# Designing a minibinder against a bacterial histidine kinase

The target is a bacterial histidine kinase, possibly a single domain of it: MKRDTVNLSGIAASILNDLKQLQPQRSVATHIALDISANGDPNLLRIALENLLRNAWKFTAKHAAPTIEFGTLHEGDKPVYFVSDNGAGFDMTYAGKLFGAFQRMHKPQEFEGTGIGLAIVHRIIQRHGGRIWAEAEPERGATFFFTLT

The starting minibinder: NEDFEESFEDLLDILEDIAGVSKEEAKEIIKKNLPQLKGAAQNIFLKIVVTMIVKGDKGELESFLKEFNEIKSEEDKEKFLKGKDIEYIKKLQ

Predicted starting complex, target first:
Amino acid sequence: MKRDTVNLSGIAASILNDLKQLQPQRSVATHIALDISANGDPNLLRIALENLLRNAWKFTAKHAAPTIEFGTLHEGDKPVYFVSDNGAGFDMTYAGKLFGAFQRMHKPQEFEGTGIGLAIVHRIIQRHGGRIWAEAEPERGATFFFTLT
Amino acid sequence: NEDFEESFEDLLDILEDIAGVSKEEAKEIIKKNLPQLKGAAQNIFLKIVVTMIVKGDKGELESFLKEFNEIKSEEDKEKFLKGKDIEYIKKLQ
């Protein structure tokens, strides 16, 4: 695995801009914290962020005033990165299964997908020596948190 | 793109681990086609191919690759991929 200084804010902005161009009829409020960088593999981290941001985009599709945020917090000396949305959310009783392959948090009629994207993110984060977890509530949205050390 | 090949090998290891995807088949498809693309187009191509391989829909994968490879210009390949990405997003609604 290659490790470079990666501009996470730039990657997040690029991904959200592409989604807006693909569905210009959607009015999604996006908030990207500035100057977030990390040490890691730029191609793998782009794939991880794309999976997280596409999930946020997908699960806000039925919201009247959708919002998506990318930012960072600090737990002591370690940054904690997050992708947050105000979409459909999920019941936290399923939290233990979030990152398994072919897992679905919603009924098939509500949202399409293979259920593999979060498993990919989990493995990318693990290869960086980090952790990923979520906080969510049905109809109130979800936040995915991760570390890269 | 040597840096891209290393990251790509890690991605193949991840896909083999979580989905049982044949590393050799996926490697040949992606290694042949991905260097023709850049940036967001590479990610769209990867997502489409990975999804079709995971679903086990070899007929759909072969049809997609045939259409993609018949397109001569990089710009038109990118438009084709963006069109397929729109179809995927519409299925999410």
């Amino acid at each position: 695995m290659k490790r470079d200084t990666v501009n996470l804010s730039g990657i997040a902005a690029s991904i959200l801009n592409d989604l807006k161009q693909l569905q210009p009829q959607r009015s999604v409020a996006t908030h990207i914290a500035l100057d977030i960088s990390a040490n890691g593999d730029p191609n793998l981290l782009r794939i991880a962020l794309e999976n997280l941001l596409r999930n946020a985009w997908k699960f806000t599709a039925k919201h009247a005033a959708p919002t998506i945020e990318f930012g960072t917090l600090h737990e002591g000396d370690k940054p904690v990165y997050f992708v947050s949305d105000n979409g459909a959310g999920f019941d936290m009783t399923y939290a233990g299964k979030l990152f398994g392959a072919f897992q679905r948090m919603h009924k098939p009629q509500e949202f399409e997908g293979t259920g593999i994207g979060l498993a990919i993110v989990h493995r990318i984060i693990q290869r960086h020596g980090g952790r990923i977890w979520a906080e969510a509530e049905p109809e109130r949205g979800a936040t995915f948190f991760f570390t890269l050390t | 793109n040597e840096d891209f090949e290393e990251s790509f090998e890690d991605l193949l290891d991840i896909l083999e681990d979580i989905a049982g995807v044949s590393k050799e088949e996926a490697k040949e498809i992606i290694k042949k086609n991905l260097p023709q693309l850049k940036g967001a187009a590479q990610n769209i191509f990867l997502k489409i191919v990975v999804t079709m391989i995971v679903k086990g829909d070899k007929g759909e994968l072969e049809s997609f690759l045939k259409e993609f490879n018949e397109i001569k210009s990089e710009e038109d390949k990118e438009k084709f991929l963006k069109g397929k990405d729109i179809e995927y997003i519409k299925k999410l609604q």

All structures and binding outcomes here are computed, not measured.

## Round 1

Variant I14L+L92A has lower predicted target affinity than the starting design, which remains the current lead. Binder Ile14, in helix 1, rests against target Arg123, Ile124 and Arg127, while loop residue Leu92 meets target Lys58. The variant cannot be placed reliably. Altered branching at 14 or a shorter side chain at 92 could loosen the fit.

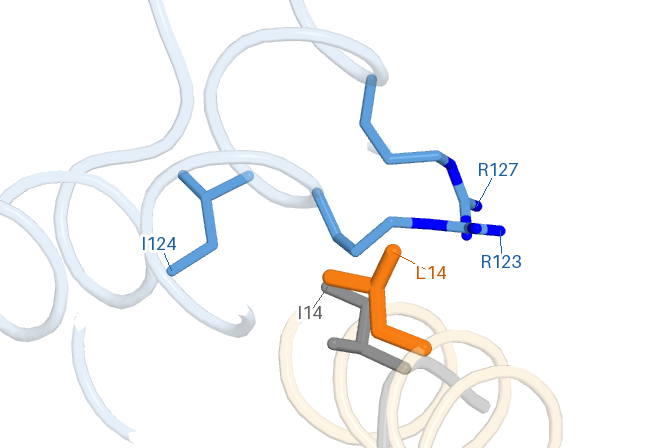
I14L beside target Arg123, Ile124 and Arg127, with the old side chain gray, the new one orange and target residues blue. These views use one predicted model apiece and draw its polar contacts as dashes; only those that persist from model to model count as bonds in the text.

## Round 2

Binding is evaluated for L11Y+K47F, which is predicted to help greatly. Binder Leu11 touches target Ile47; tyrosine keeps that contact and also reaches Ile120. In helix 3, phenylalanine replaces a lysine beside target Arg54, preserving contact while removing a like charge. Broader hydrophobic coverage and less repulsion may both contribute. This variant becomes the current lead.

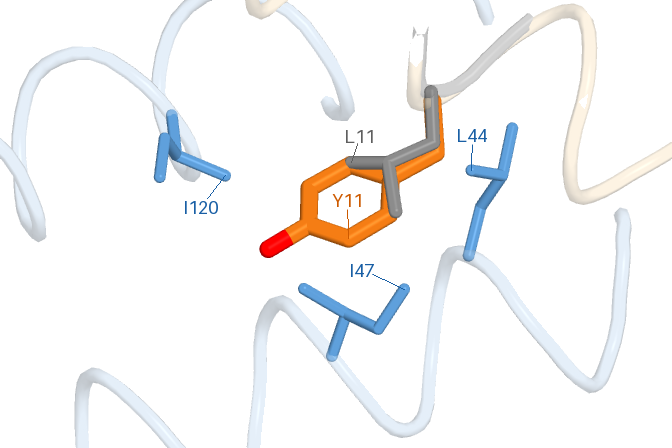
L11Y with target Leu44, Ile47 and Ile120.

## Round 3

Should the binder carry S7Q+K55T, its affinity is predicted to fall sharply. Binder Ser7 hydrogen-bonds to target Asp41 and Asn43, whereas Lys55 only grazes target Thr114. No dependable complex emerges. Glutamine may be too long to reproduce serine's close hydrogen bonds, so the current lead stands.

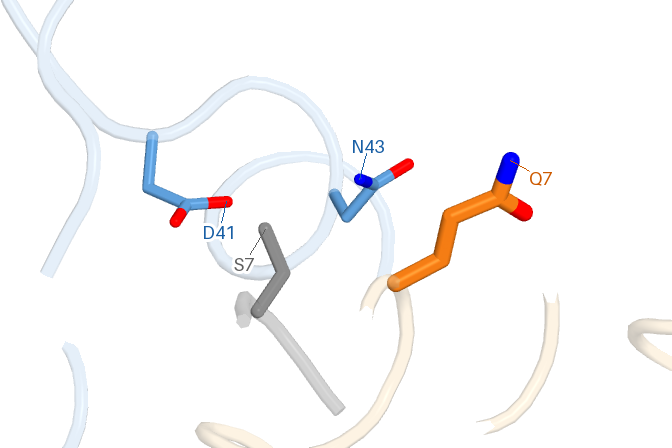
S7Q, overlaid on the earlier pose, with target Asp41 and Asn43.

## Round 4

Predicted binding with I14K+K55R worsens greatly, and the pair is dropped. The binding arrangement is uncertain, but lysine at binder position 14 would put positive charge between target Arg123 and Arg127 and sacrifice hydrophobic contact with Ile124. That seems costlier than exchanging one basic residue for another at peripheral position 55.

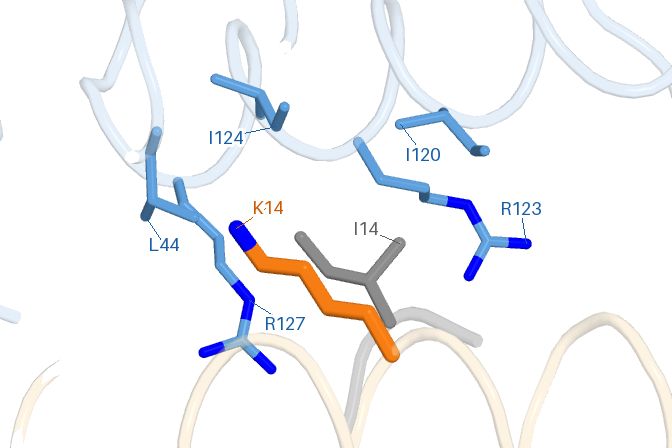
I14K, overlaid on the earlier pose, with target Arg123, Ile124 and Arg127.

## Round 5

Variant D3E+Y11E has far lower predicted affinity than the current lead and no trustworthy placement. Binder Asp3 forms a salt bridge with target Lys2, which glutamate could in principle retain. The likelier problem is replacing the Tyr11 ring with a charge against nonpolar target Ile47 and Ile120.

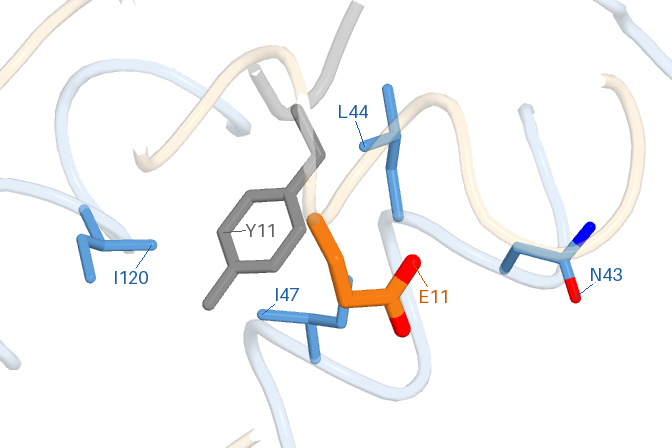
Y11E, overlaid on the earlier pose, with target Ile47 and Ile120.

## Round 6

Binding is evaluated for V54L+Y88L, which is predicted to hurt badly. At binder position 54, in helix 3, leucine keeps valine's contact with target Ile116 and adds Thr114. In helix 5, Leu88 loses tyrosine's faint touch on target Glu112. These contacts hardly explain so large a loss, and neither change is kept.

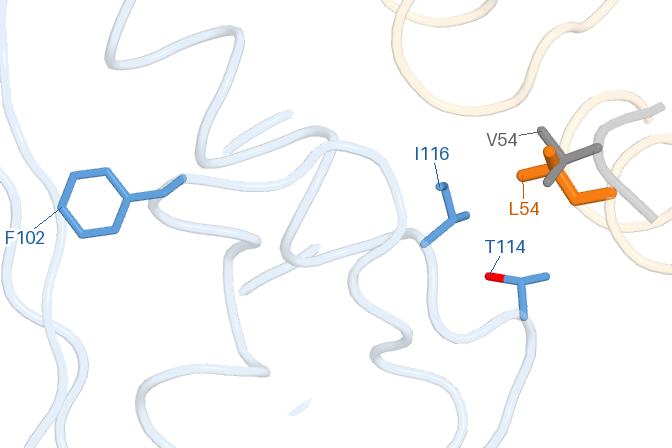
V54L with target Phe102, Thr114 and Ile116.

## Round 7

Should the binder carry V54S+D85A, its modelled affinity will drop steeply, with no credible bound arrangement. Serine offers target Ile116 less nonpolar surface than binder Val54 does. Alanine cannot replace binder Asp85, which lies against target Leu22 and forms a salt bridge with Arg54. Either loss could matter, and the current lead stays.

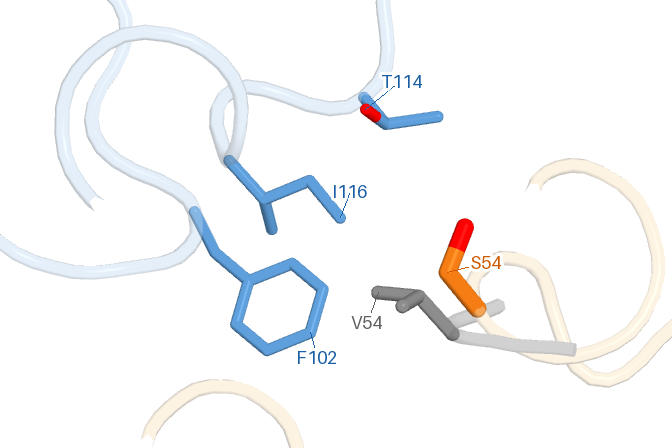
V54S with target Phe102, Thr114 and Ile116.

## Round 8

Predicted binding with V50L+K91R worsens, so both changes are discarded. Binder position 50 has no lasting target contact either way, and Arg91 gives up lysine's marginal contact with target Glu112. Nearby, binder Leu92 and Gln93 lose target Lys58 and Ala61, respectively, suggesting that the binder's tail has shifted.

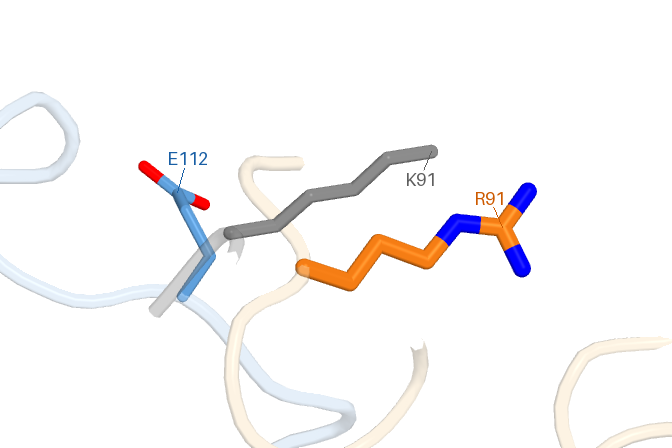
K91R with target Glu112.

## Round 9

Variant V54L+L92K has much lower predicted affinity than the current lead. Binder Leu54 still meets target Ile116. Lys92 exchanges leucine's contact with target Phe111 for Glu112 and brings a like charge close to Lys58. Repulsion is plausible, but V54L also features in round 6's loss and may share the blame.

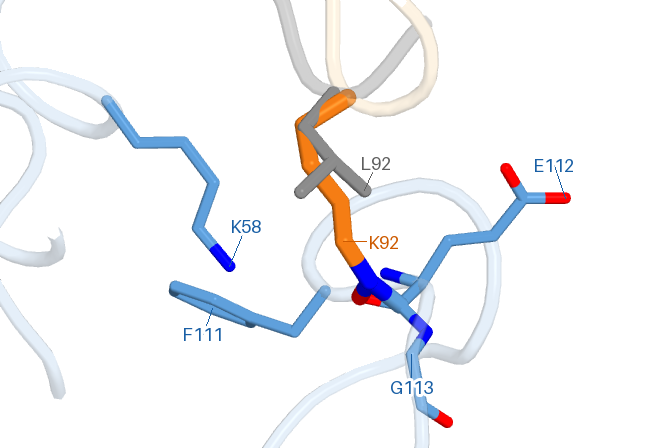
L92K with target Lys58, Phe111 and Glu112.

## Round 10

Binding is evaluated for L15M+D17R, which is predicted to do great harm. Binder Leu15 covers target Ile120, and Asp17 forms a salt bridge with target Arg123. Although the variant's position is unresolved, arginine would turn that attraction into repulsion, and flexible methionine may fit less snugly. The current lead is retained.

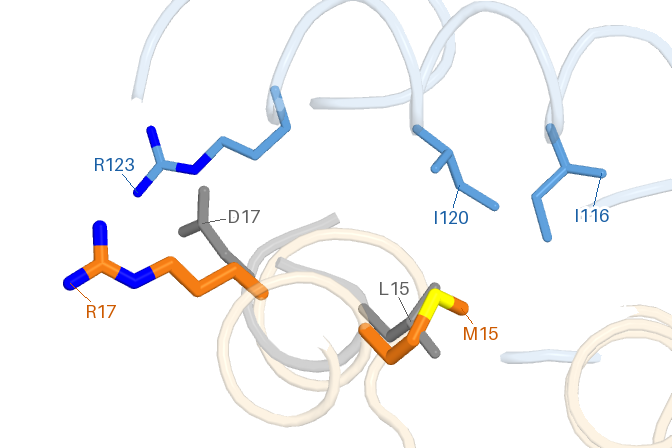
D17R and L15M with target Ile116, Ile120 and Arg123.

## Round 11

Should the binder carry D13P+I18V, its affinity is expected to fall sharply, and no convincing complex forms. Binder Asp13 only brushes target Arg127, but proline could disrupt helix 1. Valine shortens binder Ile18, which nestles among target Ile116, Ala119, Ile120 and Arg123. Neither change is kept.

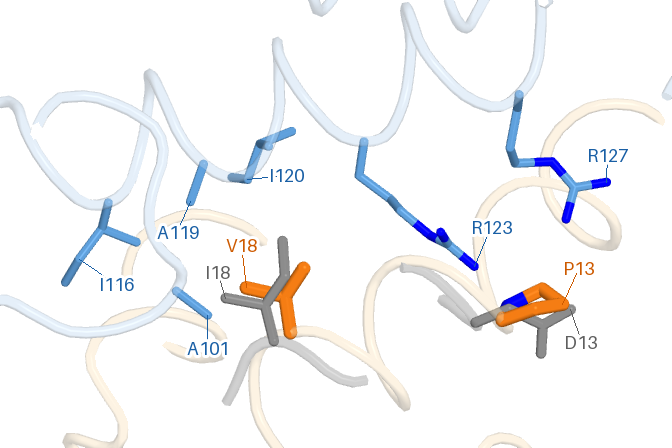
I18V and D13P with target Ile116, Ala119, Ile120, Arg123 and Arg127.

## Round 12

Predicted binding with F4L+V54Y worsens greatly, leaving the current lead in place. Binder position 4 skims target Asn43 before and after. Tyr54 leaves target Ile116 for Phe102 and Thr114. Binder Asn43 gains target Glu50, but binder Phe47 and Gln93 lose target Arg54 and Ala61. The bulky ring may displace helix 3.

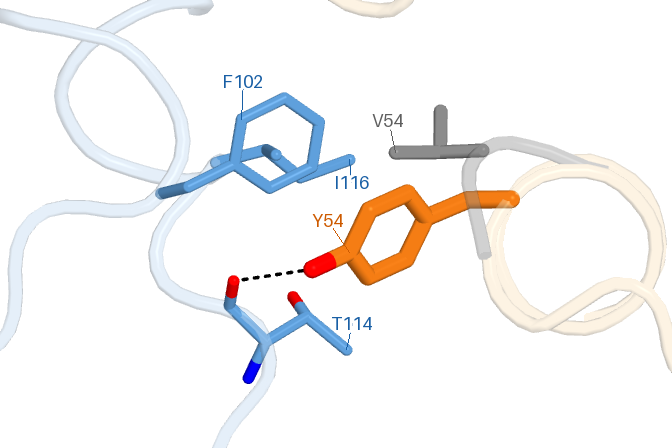
V54Y with target Phe102, Thr114 and Ile116.

## Round 13

Variant Y88D+L92I has lower predicted affinity than the current lead. Binder Asp88 trades tyrosine's glancing contact with target Glu112 for a salt bridge to Lys58, which binder Ile89 now also touches. Ile92 keeps target Lys58 but swaps Phe111 for Phe59. The new contacts apparently do not make up for the old ones.

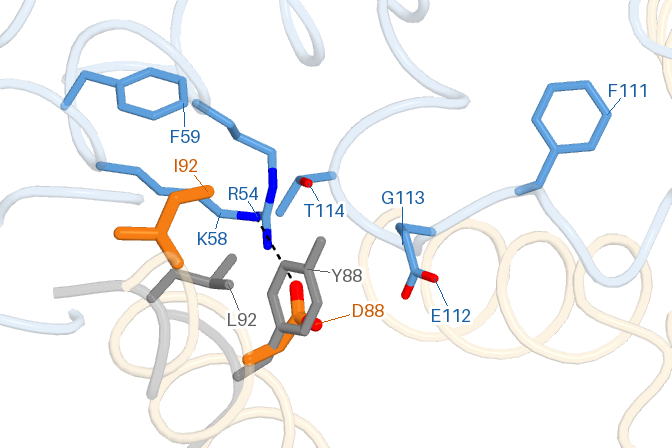
L92I and Y88D with target Lys58, Phe59, Phe111 and Glu112.

## Round 14

Binding is evaluated for Y11R+L15I, which is predicted to hurt severely and yields no reliable placement. Binder Tyr11 and Leu15 both cover target Ile120, with Tyr11 also on Ile47. As in round 5, a charge probably suits this nonpolar patch poorly, while isoleucine's branching may disturb the neighboring fit. The current lead stands.

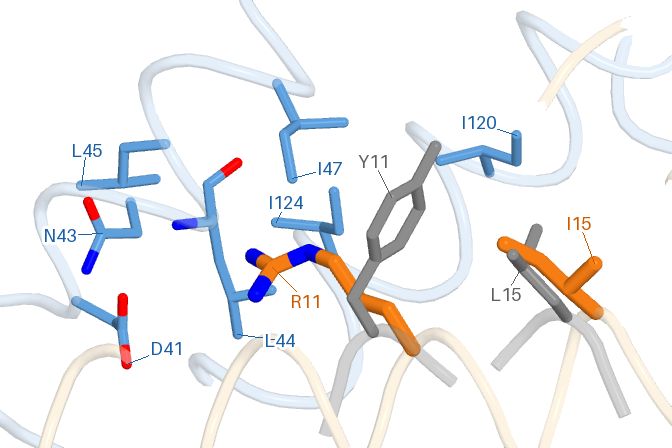
Y11R and L15I, overlaid on the earlier pose, with target Ile47 and Ile120.

## Round 15

Should the binder carry Y11W+A40L, its predicted affinity will fall steeply, and where it would sit is unclear. Tryptophan may be too large for the space binder Tyr11 fills against target Ile47 and Ile120. Leucine also adds bulk where binder Ala40 just reaches target Asp18. Both changes are dropped.

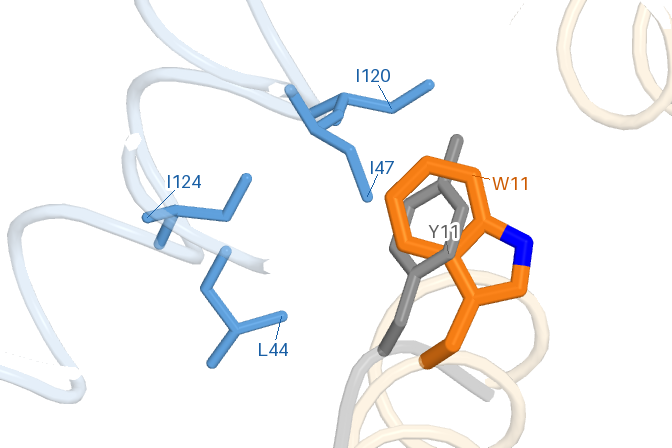
Y11W with target Leu44, Ile47, Ile120 and Ile124.

## Round 16

Predicted binding with I44T+T51Q improves greatly, making this the current lead. Both changes lie in binder helix 3. Thr44 gives up isoleucine's faint contact with target Arg54, and position 51 shifts its light touch from target Thr114 to Ile116. Binder Leu92 gains target Glu110. These small differences do not readily explain the gain.

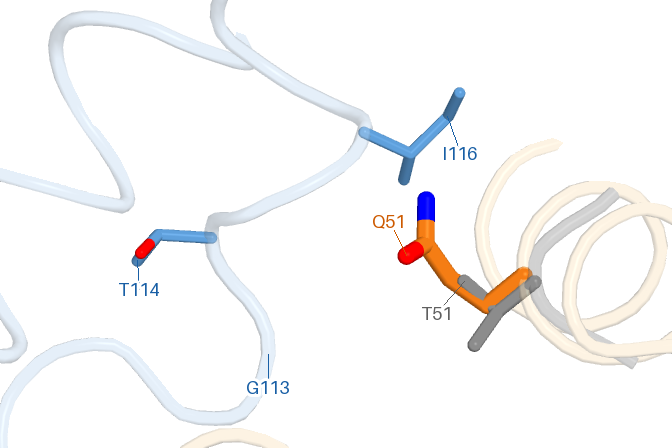
T51Q with target Gly113, Thr114 and Ile116.

## Round 17

Variant N1S+Y11L has lower predicted affinity than the current lead and is not kept. Binder position 1 makes no stable target contact either way. Leu11 retains target Ile47 but loses Ile120. Binder Leu15 also loses target Ile120, Ile18 loses target Ile116, and Asp10 loses its hydrogen bond to the target Met1 backbone. New contacts from binder Gln51 to target Asn51 and binder Val54 to target Ile120 apparently cannot compensate. Tyrosine probably helps seat helix 1.

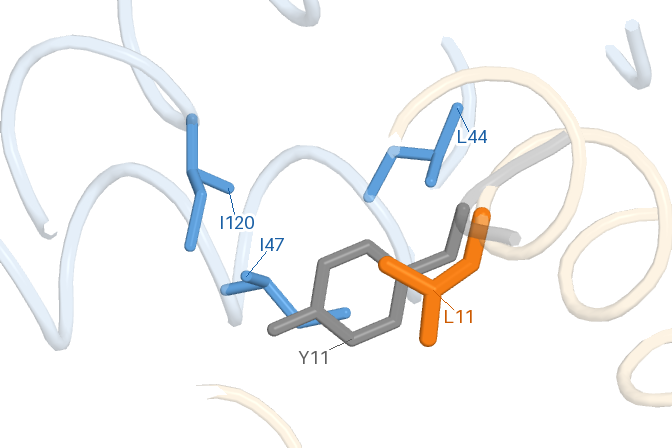
Y11L with target Leu44, Ile47 and Ile120.

## What the predictions favor

The best design comes from round 16 and carries L11Y+I44T+K47F+T51Q. It has a confidently modelled interface and far better predicted binding than the start.

Its sequence: NEDFEESFEDYLDILEDIAGVSKEEAKEIIKKNLPQLKGAAQNTFLFIVVQMIVKGDKGELESFLKEFNEIKSEEDKEKFLKGKDIEYIKKLQ

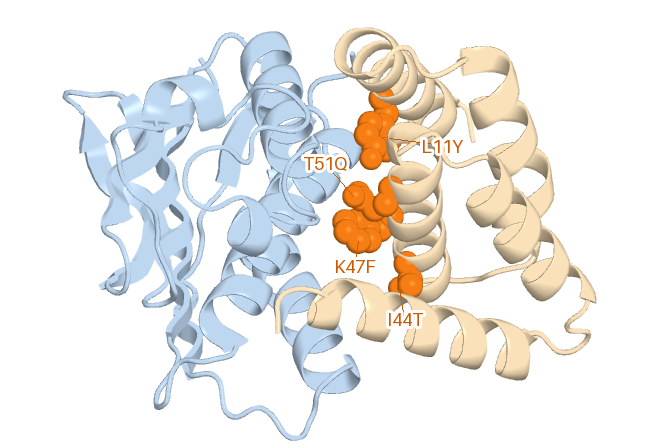
The final complex, with the target pale blue, the binder pale orange and side chains that differ from the start as orange spheres.

Because every round pairs two changes, individual preferences remain inferences. The predictions favor a binder helix 1 that lays Tyr11, Ile14, Leu15 and Ile18 across target Ile47, Ile116, Ile120 and Ile124, with a medium-sized aromatic ring at 11. Around this core, binder Asp3, Asp10 and Asp17 pair with target Lys2, Arg127 and Arg123, respectively, and compact Ser7 hydrogen-bonds to target Asp41 and Asn43.

In binder helix 3, they favor uncharged Phe47 against target Arg54, small nonpolar Val54 against target Phe102 and Ile116, and the polar pair Thr44 and Gln51, whose role is unclear. Toward the tail, binder Asp85 pairs with target Arg54, and Leu92 lies against target Lys58 and Phe111.

They disfavor charges on the isoleucine patch, positive residues facing target arginines or Lys58, proline within helix 1, and altered size or branching at binder positions 11, 14, 18, 54 and 92.